# Reading a nanobody's interface with nicotine blue oxidoreductase

The surface this nanobody covers is built around exposed strands, where a tyrosine and a leucine form a nonpolar patch with a proline from a nearby loop. Helices bearing arginine and lysine flank the patch. It belongs to nicotine blue oxidoreductase from Eubacteriales, and the sequence used here may be one domain of that protein.

Target sequence: MGFPKQLLELGKRPLIRIVTENVLASAVDEVTVVTGFREDEVSAAIKDLPVKIIVNPHFRQGQGSSLSLGVKAINVNTTAFLVFMCDQPLISPSIINTVIREFKERRSMALRPLYQGMPGHPVIFSYSLTSELESLQGDEGAREVLKKLGNKVDYLTVQDEAVILDVDTPESYEKLKLMVFSSKKQIGSGIL

Starting nanobody (VHH, 120 residues): QVQLQESGGGLVQAGGSLRLSCAASGSISSLDGIGWYRQAPGKQRELVAHSSRRGYLNYADSVKGRFTISRDNAKNTVYLQMNSLKPEDTAVYYCNAFEADDDGDITAYWGQGTQVTVSS

Folding the sequences together gives this model.
Amino acid sequence: MGFPKQLLELGKRPLIRIVTENVLASAVDEVTVVTGFREDEVSAAIKDLPVKIIVNPHFRQGQGSSLSLGVKAINVNTTAFLVFMCDQPLISPSIINTVIREFKERRSMALRPLYQGMPGHPVIFSYSLTSELESLQGDEGAREVLKKLGNKVDYLTVQDEAVILDVDTPESYEKLKLMVFSSKKQIGSGIL
Amino acid sequence: QVQLQESGGGLVQAGGSLRLSCAASGSISSLDGIGWYRQAPGKQRELVAHSSRRGYLNYADSVKGRFTISRDNAKNTVYLQMNSLKPEDTAVYYCNAFEADDDGDITAYWGQGTQVTVSS
């Protein structure tokens, strides 16, 4: 799509806003948003929320540079951090809290949710992995760190398709709009 | 490639019990997860119970306290003990396993399914 995904709207809220609000409603202690493309517009959509915003001037170099910047901003007192994609607005606080709980109970190095064999988000990492994520370059992503961990990655099978449902094509965006329309009738008076 | 074969399905009265078995063609201790899904007619396949490589168990809320997953690594077999069965448990039950390869890609394996029918 030629339009930044973070600014597409579901139910009159930009995707970045929906994701950020869901994360803030979970058991996470701090939220950092890394923005690059159209950073002023993205920041304006969430500026009233209690989040840290970091602008990546090198966003064209790929996801690795944005992940590295976000990880460098993590408080040293952190035990674990989660990576969220802005194009998955249906990930609920409930599933985020489940991921956090399972990570702690299993004492994982990293934990990734699966829906019917498909890997999803959010991925949670031990703070001990910050040096690996800080060193990411170009198109490298969290996947390269997970690859190096091999059998040390825990997988959590979940029933919630939201962990894999994203907006990455016009067809997927239209499908999500239809889902929101149906849910809006069920909870429509409660949505902002 | 891992092959999975289910057995133990059948017809049972409500309140009854069944034990499903899934035999794997290879070591189940090397898999990143193994367990059970089910699919009723006209519905999406849903998780029933799954066991991780390190033995952490995950159950659907609808079966917690009634179903128990277990494994026998020596026999490369995973079991689903189903107690207090209800008509809504009627479905085809599928054994499922997955593994991450050295590149981090997930490969899933499925059995052919075994029918469980719970009559009232």
């Amino acid at each position: 799509m030629g339009f930044p995904k973070q600014l597409l709207e579901l139910g009159k809220r930009p995707l970045i806003r929906i994701v950020t609000e869901n994360v803030l409603a979970s058991a996470v202690d701090e939220v950092t948003v890394v923005t690059g493309f159209r950073e002023d517009e993205v920041s304006a959509a969430i500026k009233d929320l209690p989040v840290k915003i970091i602008v990546n001037p090198h966003f064209r170099q790929g996801q690795g540079s944005s992940l590295s910047l976000g990880v460098k901003a993590i408080n040293v007192n952190t035990t674990a951090f989660l990576v969220f994609m802005c194009d998955q607005p249906l990930i609920s606080p409930s599933i985020i809290n489940t991921v956090i709980r399972e990570f702690k109970e299993r004492r994982s190095m990293a934990l990734r949710p699966l829906y019917q064999g498909m890997p999803g988000h959010p991925v949670i990492f031990s703070y001990s992995l910050t040096s690996e994520l800080e060193s990411l370059q170009g198109d490298e992503g969290a996947r390269e760190v997970l690859k190096k961990l091999g059998n040390k990655v825990d997988y959590l099978t979940v029933q919630d398709e939201a962990v894999i449902l994203d907006v990455d094509t016009p067809e997927s965006y239209e499908k999500l709009k239809l889902m929101v329309f149906s849910s809006k009738k069920q909870i429509g008076s409660g949505i902002l | 490639q891992v092959q999975l074969q289910e057995s133990g399905g059948g017809l049972v009265q409500a309140g009854g019990s069944l034990r499903l078995s899934c035999a794997a063609s290879g070591s189940i201790s090397s898999l990143d997860g193994i367990g059970w899904y089910r699919q009723a007619p006209g519905k999406q396949r849903e998780l029933v119970a799954h066991s991780s490589r390190r033995g952490y168990l995950n159950y659907a809320d609808s079966v917690k306290g009634r179903f128990t997953i277990s494994r026998d690594n020596a026999k490369n077999t995973v079991y689903l003990q189903m107690n207090s069965l209800k008509p809504e448990d009627t479905a085809v039950y599928y054994c499922n396993a997955f593994e991450a390869d050295d590149d981090g890609d997930i490969t899933a394996y499925w059995g052919q399914g075994t029918q469980v029918t719970v009559s009232s």

All structures and binding effects here are computed, not measured. Residues are numbered sequentially along each chain, without an antibody numbering scheme.

At the start, the binder's CDR3 lays Phe98, Ala100 and Ile106 on the patch formed by target Leu114, Pro119 and Tyr155. Binder Asp103 and Asp105 pair with target Lys147 and Arg143, respectively. CDR2 meets target Arg106, Asp154 and Thr157, while the framework reaches target Gln116, Thr157 and Gln159. Each trial makes two swaps in the parent sequence, meaning the best design so far.

## Trial 1: R53Y+D105Y

Would you expect R53Y+D105Y to loosen the binder's modelled hold on the target?

Prediction: Yes, it loosens greatly.

Binder Arg53, in CDR2, only grazes target Asn151, whereas binder Asp105 forms a salt bridge with target Arg143. The variant has no reliable placement on the target. A neutral tyrosine cannot keep that charge pair, a plausible cost, though either swap could contribute. The starting design remains the parent sequence.

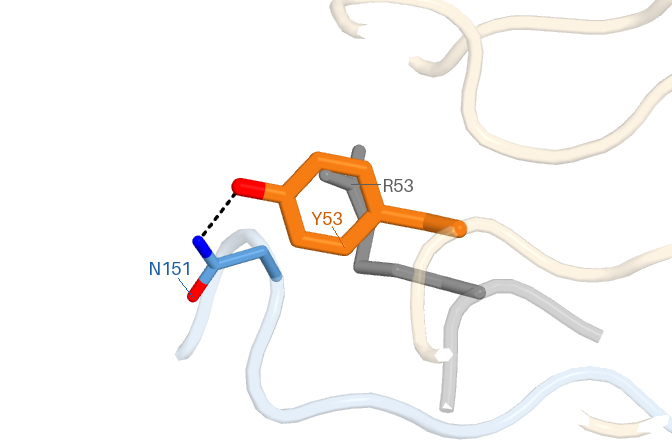
R53Y beside target Asn151, with the old side chain in gray, the new one in orange and the target in blue. Each close-up shows one of several predicted models, with close polar atoms joined by dashes; the text counts only contacts that most of the models share.

## Trial 2: Y56W+I106R

Does Y56W+I106R make the nanobody a weaker predicted binder?

Prediction: Yes, much weaker.

In the parent sequence, Tyr56 rests against target Arg106, and Ile106 covers target Pro119 and Tyr155. Arginine brings a charge to that nonpolar patch, while tryptophan needs more room in CDR2. Either might disturb the fit, but the new contacts are too uncertain to read. Neither swap is kept.

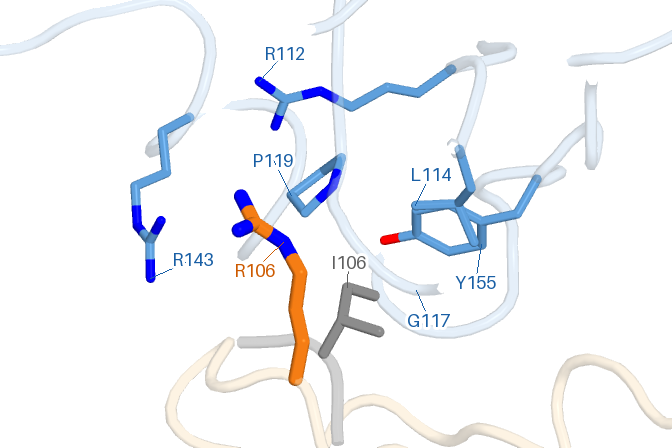
I106R, overlaid on the parent's pose, near target Leu114, Pro119 and Tyr155.

## Trial 3: R54Q+D105Y

How does R54Q+D105Y affect computed affinity?

Prediction: Affinity decreases.

Binder Arg54 pairs with target Asp154 and hydrogen-bonds to the backbone of target Arg106. With binder Asp105 also replaced, CDR2 and CDR3 each give up a charged partner for the target. That may explain the decline, although no dependable complex emerges to confirm it. The parent sequence stands.

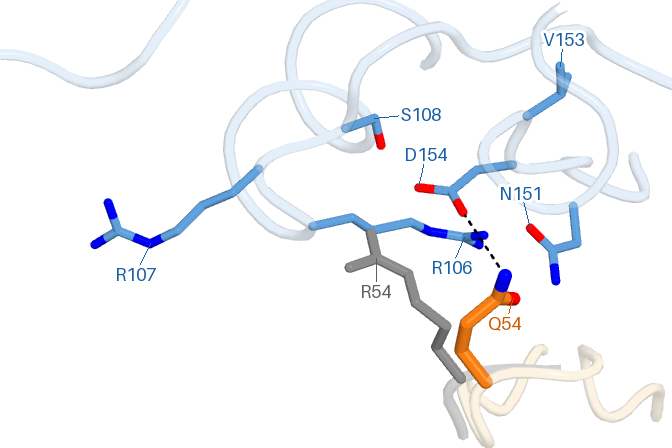
R54Q with target Arg106, Asn151 and Asp154.

## Trial 4: N58F+F98M

Would you expect N58F+F98M to loosen the modelled hold?

Prediction: Yes, by a wide margin.

Binder Asn58, in CDR2, hydrogen-bonds to the strand backbone at target Thr157, something a phenylalanine side chain cannot do. At binder position 98, a flexible methionine replaces the ring lying on target Leu114 and Tyr155. The variant's position is unresolved and the two effects cannot be separated. Both swaps are dropped.

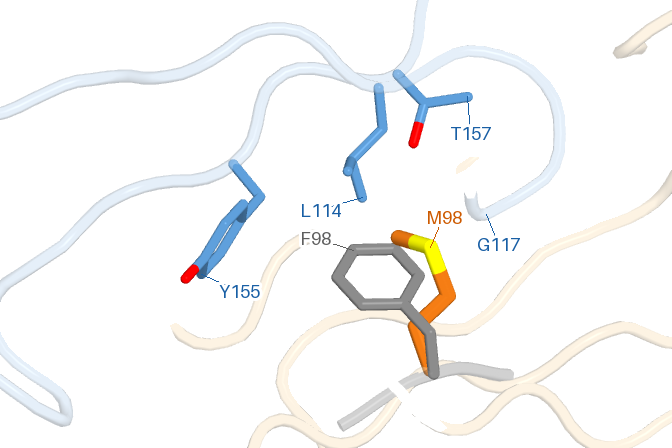
F98M, superimposed on the parent's pose, beside target Leu114 and Tyr155.

## Trial 5: S52F+Y56F

Does S52F+Y56F weaken predicted binding?

Prediction: No, it strengthens it.

Binder Ser52, in CDR2, hardly reaches target Arg106, but Phe52 lies against target Tyr155. Binder Phe56 keeps the contact with target Arg106 without tyrosine's hydroxyl. Elsewhere, binder His50 gains a hydrogen bond to target Thr157 and binder Arg54 packs against target Asp154, while binder Ala100 loses its packing on Tyr155.

Fuller coverage of the strand may be the benefit, though neither swap earns the credit alone. This variant becomes the parent sequence.

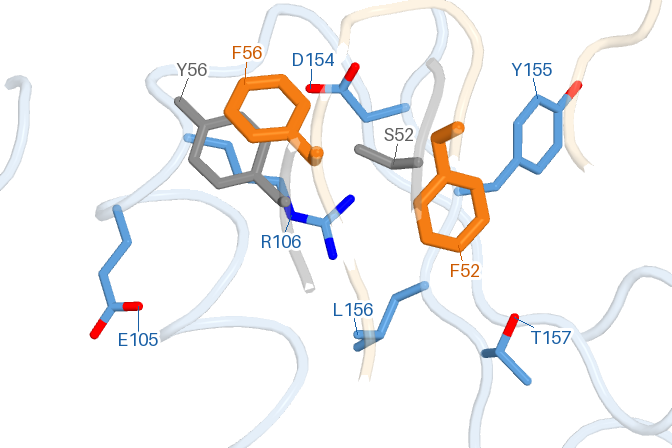
S52F+Y56F with target Arg106, Asp154, Tyr155 and Thr157.

## Trial 6: F98L+I106Y

What does F98L+I106Y do to computed affinity?

Prediction: Affinity falls sharply.

Binder Phe98 and Ile106 share target Tyr155 and also touch target Leu114 and Pro119, respectively. Shrinking one while enlarging the other may spoil the shape that CDR3 presents to the patch, but there is no trustworthy arrangement to inspect. The parent sequence is retained.

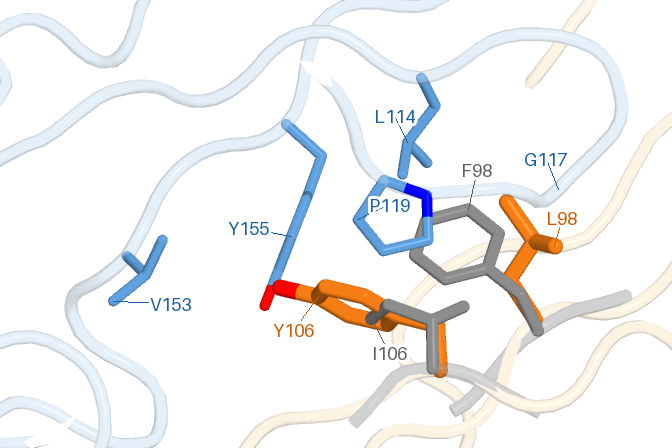
F98L+I106Y, overlaid on the parent's pose, against target Leu114, Pro119 and Tyr155.

## Trial 7: D32N+F56Y

Would you expect D32N+F56Y to loosen the modelled grip?

Prediction: Yes, severely.

Binder Asp32, in CDR1, only brushes target Asn151, and binder Phe56 leans on target Arg106. One swap removes a charge and the other restores a hydroxyl that the starting design carried, yet the variant cannot be placed with confidence. The contacts do not explain so large a loss. Neither swap carries forward.

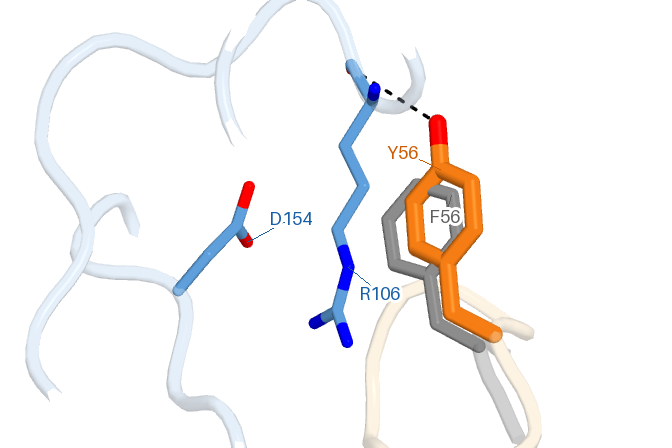
F56Y beside target Arg106 and Asp154.

## Trial 8: R53I+A100P

Does R53I+A100P make this a weaker predicted binder?

Prediction: No, binding is about the same.

Binder Ile53 touches the target loop at Asn151, as Arg53 does in the parent sequence, suggesting that this contact needs no charge. Binder Pro100 makes no consistent contact, where alanine only skims target Tyr155.

Binder Asp103 loses its salt bridge to target Lys147, but binder Asp105 gains one to target Arg112. New hydrogen bonds join binder Gln44 to target Tyr115 and the backbone of binder Asp102 to target Lys147. These changes may offset one another, and the parent sequence stays.

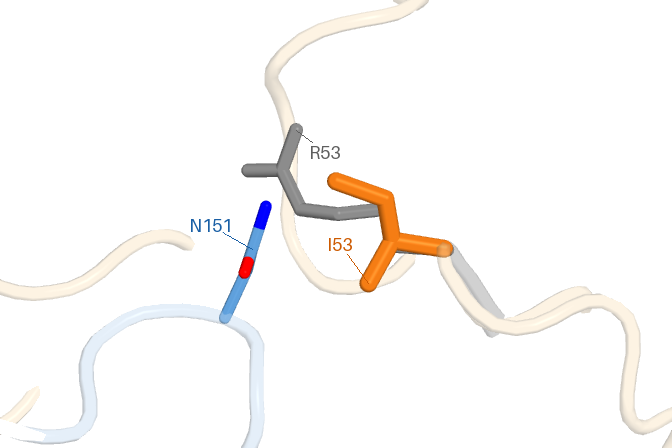
R53I next to target Asn151.

## Trial 9: R54N+D103Q

How does computed affinity respond to R54N+D103Q?

Prediction: It drops steeply.

Binder Arg54 and Asp103 form salt bridges with target Asp154 and Lys147, respectively. Their amide replacements can hydrogen-bond but carry no charge, and the variant finds no convincing position. Losing a charge pair from each of two loops is a likely reason. Both swaps are discarded.

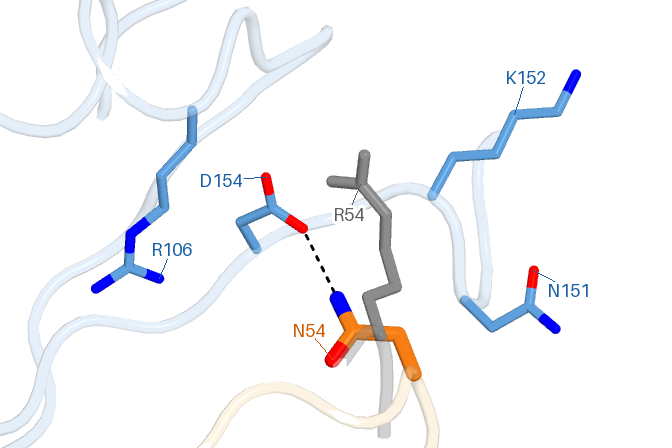
R54N near target Arg106, Asn151 and Asp154.

## Trial 10: F52S+I106L

Would you expect F52S+I106L to loosen the modelled hold?

Prediction: Yes, it loosens.

Back as serine, binder residue 52 leaves target Tyr155 and only grazes target Arg106. The hydrogen bond from binder His50 to target Thr157 goes too. Binder Leu106 keeps isoleucine's contacts with target Pro119 and Tyr155 and adds Leu114. The visible losses are in CDR2, though leucine's different shape could also matter. The parent sequence is unchanged.

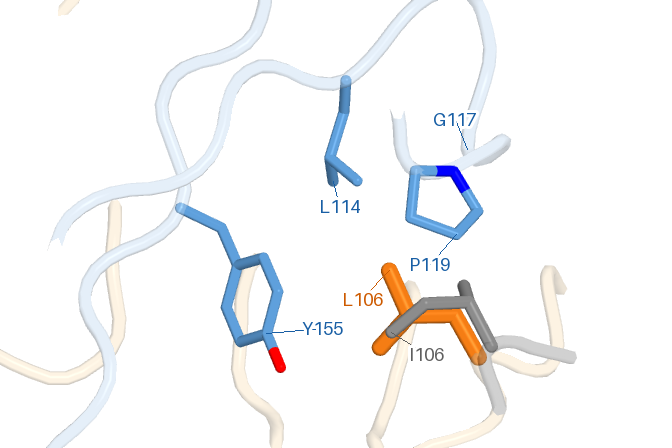
I106L among target Leu114, Gly117, Pro119 and Tyr155.

## Trial 11: F56L+I106L

Does F56L+I106L weaken predicted binding?

Prediction: Yes, greatly.

Leucines replace binder Phe56, on target Arg106, and binder Ile106, on target Pro119 and Tyr155, leaving the complex poorly defined. Leu106 still sits on the patch in trial 10, so suspicion falls on F56L. A flat ring may suit the target's arginine better than a branched chain does. Neither swap is kept.

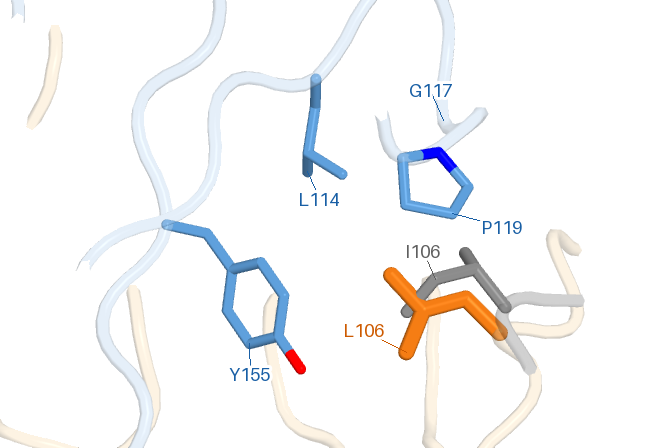
I106L with target Leu114, Pro119 and Tyr155.

## Trial 12: F98V+G104A

What effect does F98V+G104A have on computed affinity?

Prediction: Affinity increases.

In CDR3, Val98 keeps phenylalanine's contact with target Leu114 and trades target Tyr155 for Gly117. Binder Gly104 scarcely meets target Arg112, whereas Ala104 hydrogen-bonds to it through the backbone and nestles against Leu146 and Lys147 on a target helix. Binder Phe52 also reaches target Leu156, while binder His50 loses its packing on target Thr157.

Alanine's methyl may fill a gap and steady the loop, but the gain belongs to the pair. Both swaps enter the parent sequence.

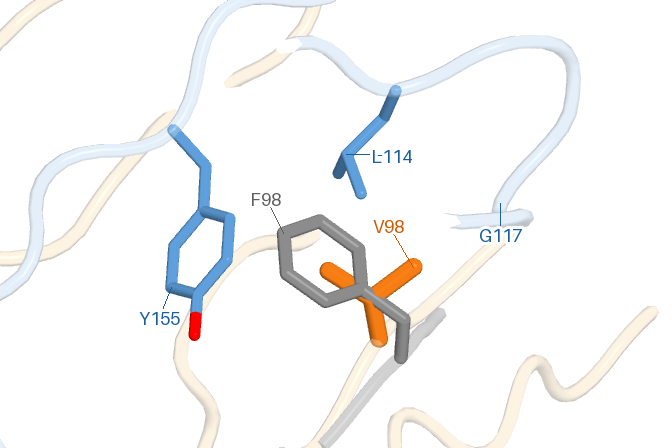
F98V beside target Leu114, Gly117 and Tyr155.

## Trial 13: F56Q+I106S

Would you expect F56Q+I106S to loosen the modelled grip?

Prediction: Yes, drastically.

Glutamine removes the binder's ring from target Arg106, and serine offers little of isoleucine's nonpolar surface to target Pro119 and Tyr155. No clear binding arrangement results, plausibly because two packing residues turn polar at once. The parent sequence stands.

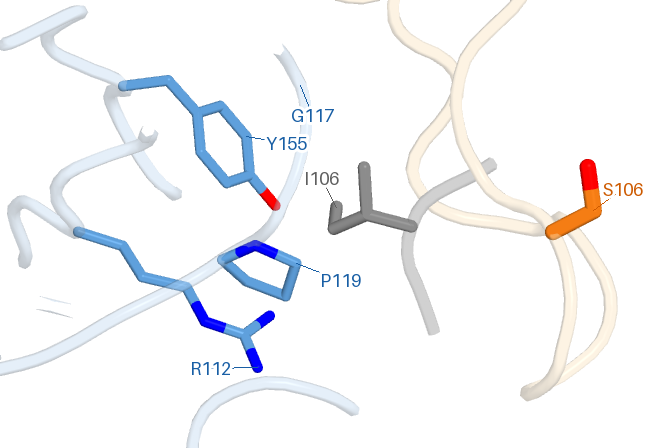
I106S, superimposed on the parent's pose, near target Pro119 and Tyr155.

## Trial 14: F52I+D102M

Does F52I+D102M make the nanobody a weaker predicted binder?

Prediction: Yes, far weaker.

Binder Phe52 spans target Tyr155, Leu156 and Thr157, while binder Asp102, in CDR3, just brushes target Lys147. Isoleucine branches close to the backbone and may fit the strand poorly, and methionine removes a negative charge near a basic helix. Both ideas are tentative because the variant's placement is uncertain. The swaps are dropped.

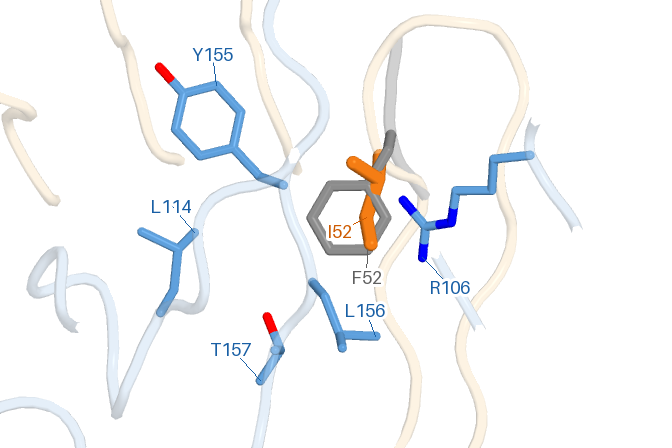
F52I, overlaid on the parent's pose, with target Arg106, Tyr155, Leu156 and Thr157.

## Trial 15: R54F+F56M

How does R54F+F56M change computed affinity?

Prediction: Affinity decreases greatly.

Binder Arg54 and Phe56 engage the backbone and surface of target Arg106, and Arg54 also pairs with target Asp154. Phenylalanine cannot supply arginine's polar bonds, and methionine has no ring. This probably undermines CDR2's attachment, though no reliable new contacts can be assigned. The parent sequence is retained.

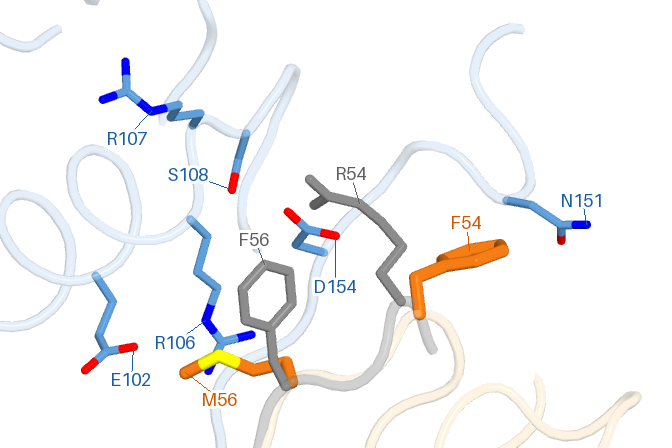
R54F+F56M, laid over the parent's pose, near target Arg106 and Asp154.

## Trial 16: R53P+F56L

Would you expect R53P+F56L to loosen the modelled hold?

Prediction: Yes, it becomes far looser.

Proline replaces binder Arg53, which rests on target Asn151, and may strain the CDR2 backbone. Leucine again takes the binder's ring away from target Arg106. As in trial 11, the complex is unresolved, which adds to the case against F56L without isolating it. Neither swap carries forward.

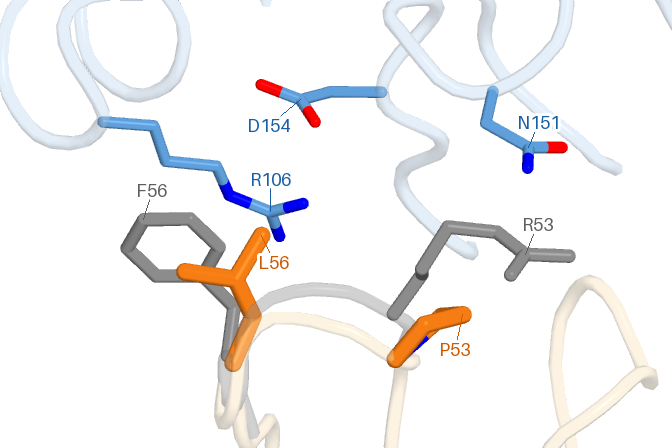
R53P+F56L, overlaid on the parent's pose, with target Arg106, Asn151 and Asp154.

## Trial 17: F52L+F56I

Does F52L+F56I weaken predicted binding?

Prediction: Yes, by a large margin.

Binder Leu52 only skims target Arg106, Tyr155 and Thr157, where phenylalanine lies along the strand. Binder Ile56 still touches target Arg106. Binder Arg54 loses its packing on target Asp154 and binder Ala104 its hydrogen bond to target Arg112, although framework Arg45 gains packing on target Gln116. Hydrophobic character alone seems insufficient at these CDR2 positions. The parent sequence stays.

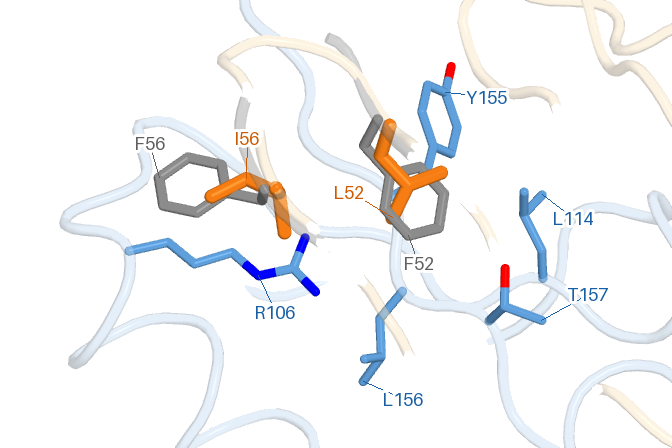
F52L+F56I beside target Arg106, Tyr155, Leu156 and Thr157.

## Trial 18: F52E+I106V

What does F52E+I106V do to computed affinity?

Prediction: Affinity increases.

Binder Glu52 replaces ring packing along the strand with a salt bridge to target Arg106 and hydrogen bonds to both the backbone and side chain of target Thr157. Binder Val106 keeps target Pro119 and Tyr155 and adds Leu114, and binder Ala100 returns to Tyr155. Binder His50 loses its hydrogen bond to Thr157, while binder Arg53 and Arg54 lose their packing on target Asn151 and Asp154, respectively.

Glutamate appears to satisfy polar groups that a phenyl ring cannot, though valine may share the credit. Both swaps are kept.

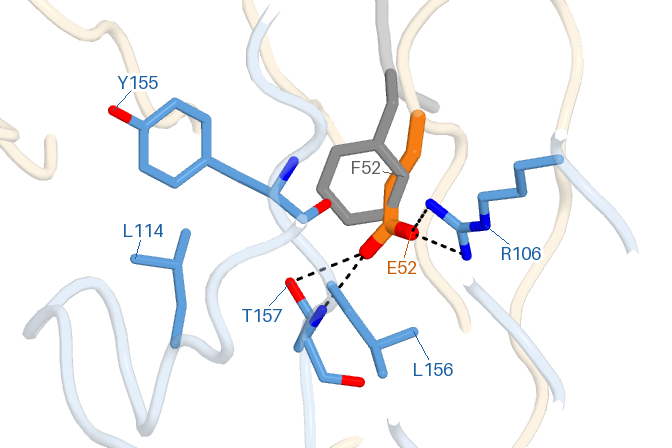
F52E with target Arg106, Tyr155 and Thr157.

## The resulting design

The best design is the one from trial 18, which carries S52E+Y56F+F98V+G104A+I106V relative to the start. Its predicted binding is far better than the starting design's, and its interface is modelled with moderate confidence.

Final sequence: QVQLQESGGGLVQAGGSLRLSCAASGSISSLDGIGWYRQAPGKQRELVAHSERRGFLNYADSVKGRFTISRDNAKNTVYLQMNSLKPEDTAVYYCNAVEADDDADVTAYWGQGTQVTVSS

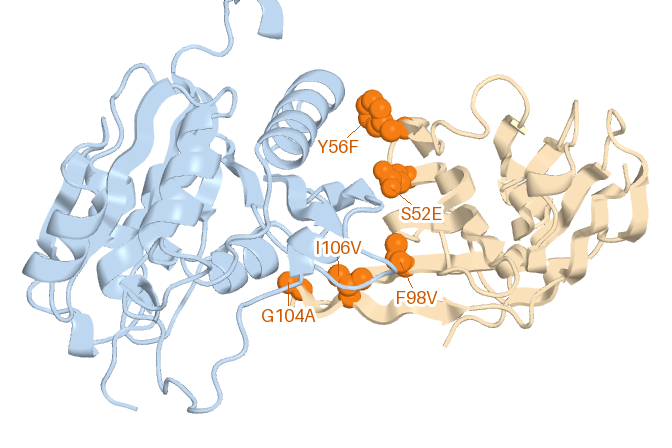
The whole final complex, with the target in pale blue, the binder in pale orange and side chains that differ from the start as orange spheres.

## What this target wants from a binder

Every swap comes with a partner, so preferences at single positions are inferences. On the patch of target Leu114, Pro119 and Tyr155, the predictions favor compact nonpolar side chains: valine at binder position 98, where phenylalanine also serves, and valine or isoleucine at 106. Alanine at binder position 104 extends the packing to target Leu146 and Lys147.

In CDR2, they favor phenylalanine at 56 against target Arg106, and glutamate at 52 linking that arginine to target Thr157. Phenylalanine at 52 is an alternative that packs along the strand. Binder Asn58 and the framework contacts with target Gln116 and Gln159 persist from start to finish.

Around the patch, the predictions favor complementary charges: binder Arg54, Asp103 and Asp105 facing target Asp154, Lys147 and Arg143, respectively. Every variant that neutralizes one of these binder residues fares worse. The predictions also argue against leucine or isoleucine at binder position 52, tryptophan or a nonaromatic residue at 56, and a charged, polar or bulky aromatic side chain at 106.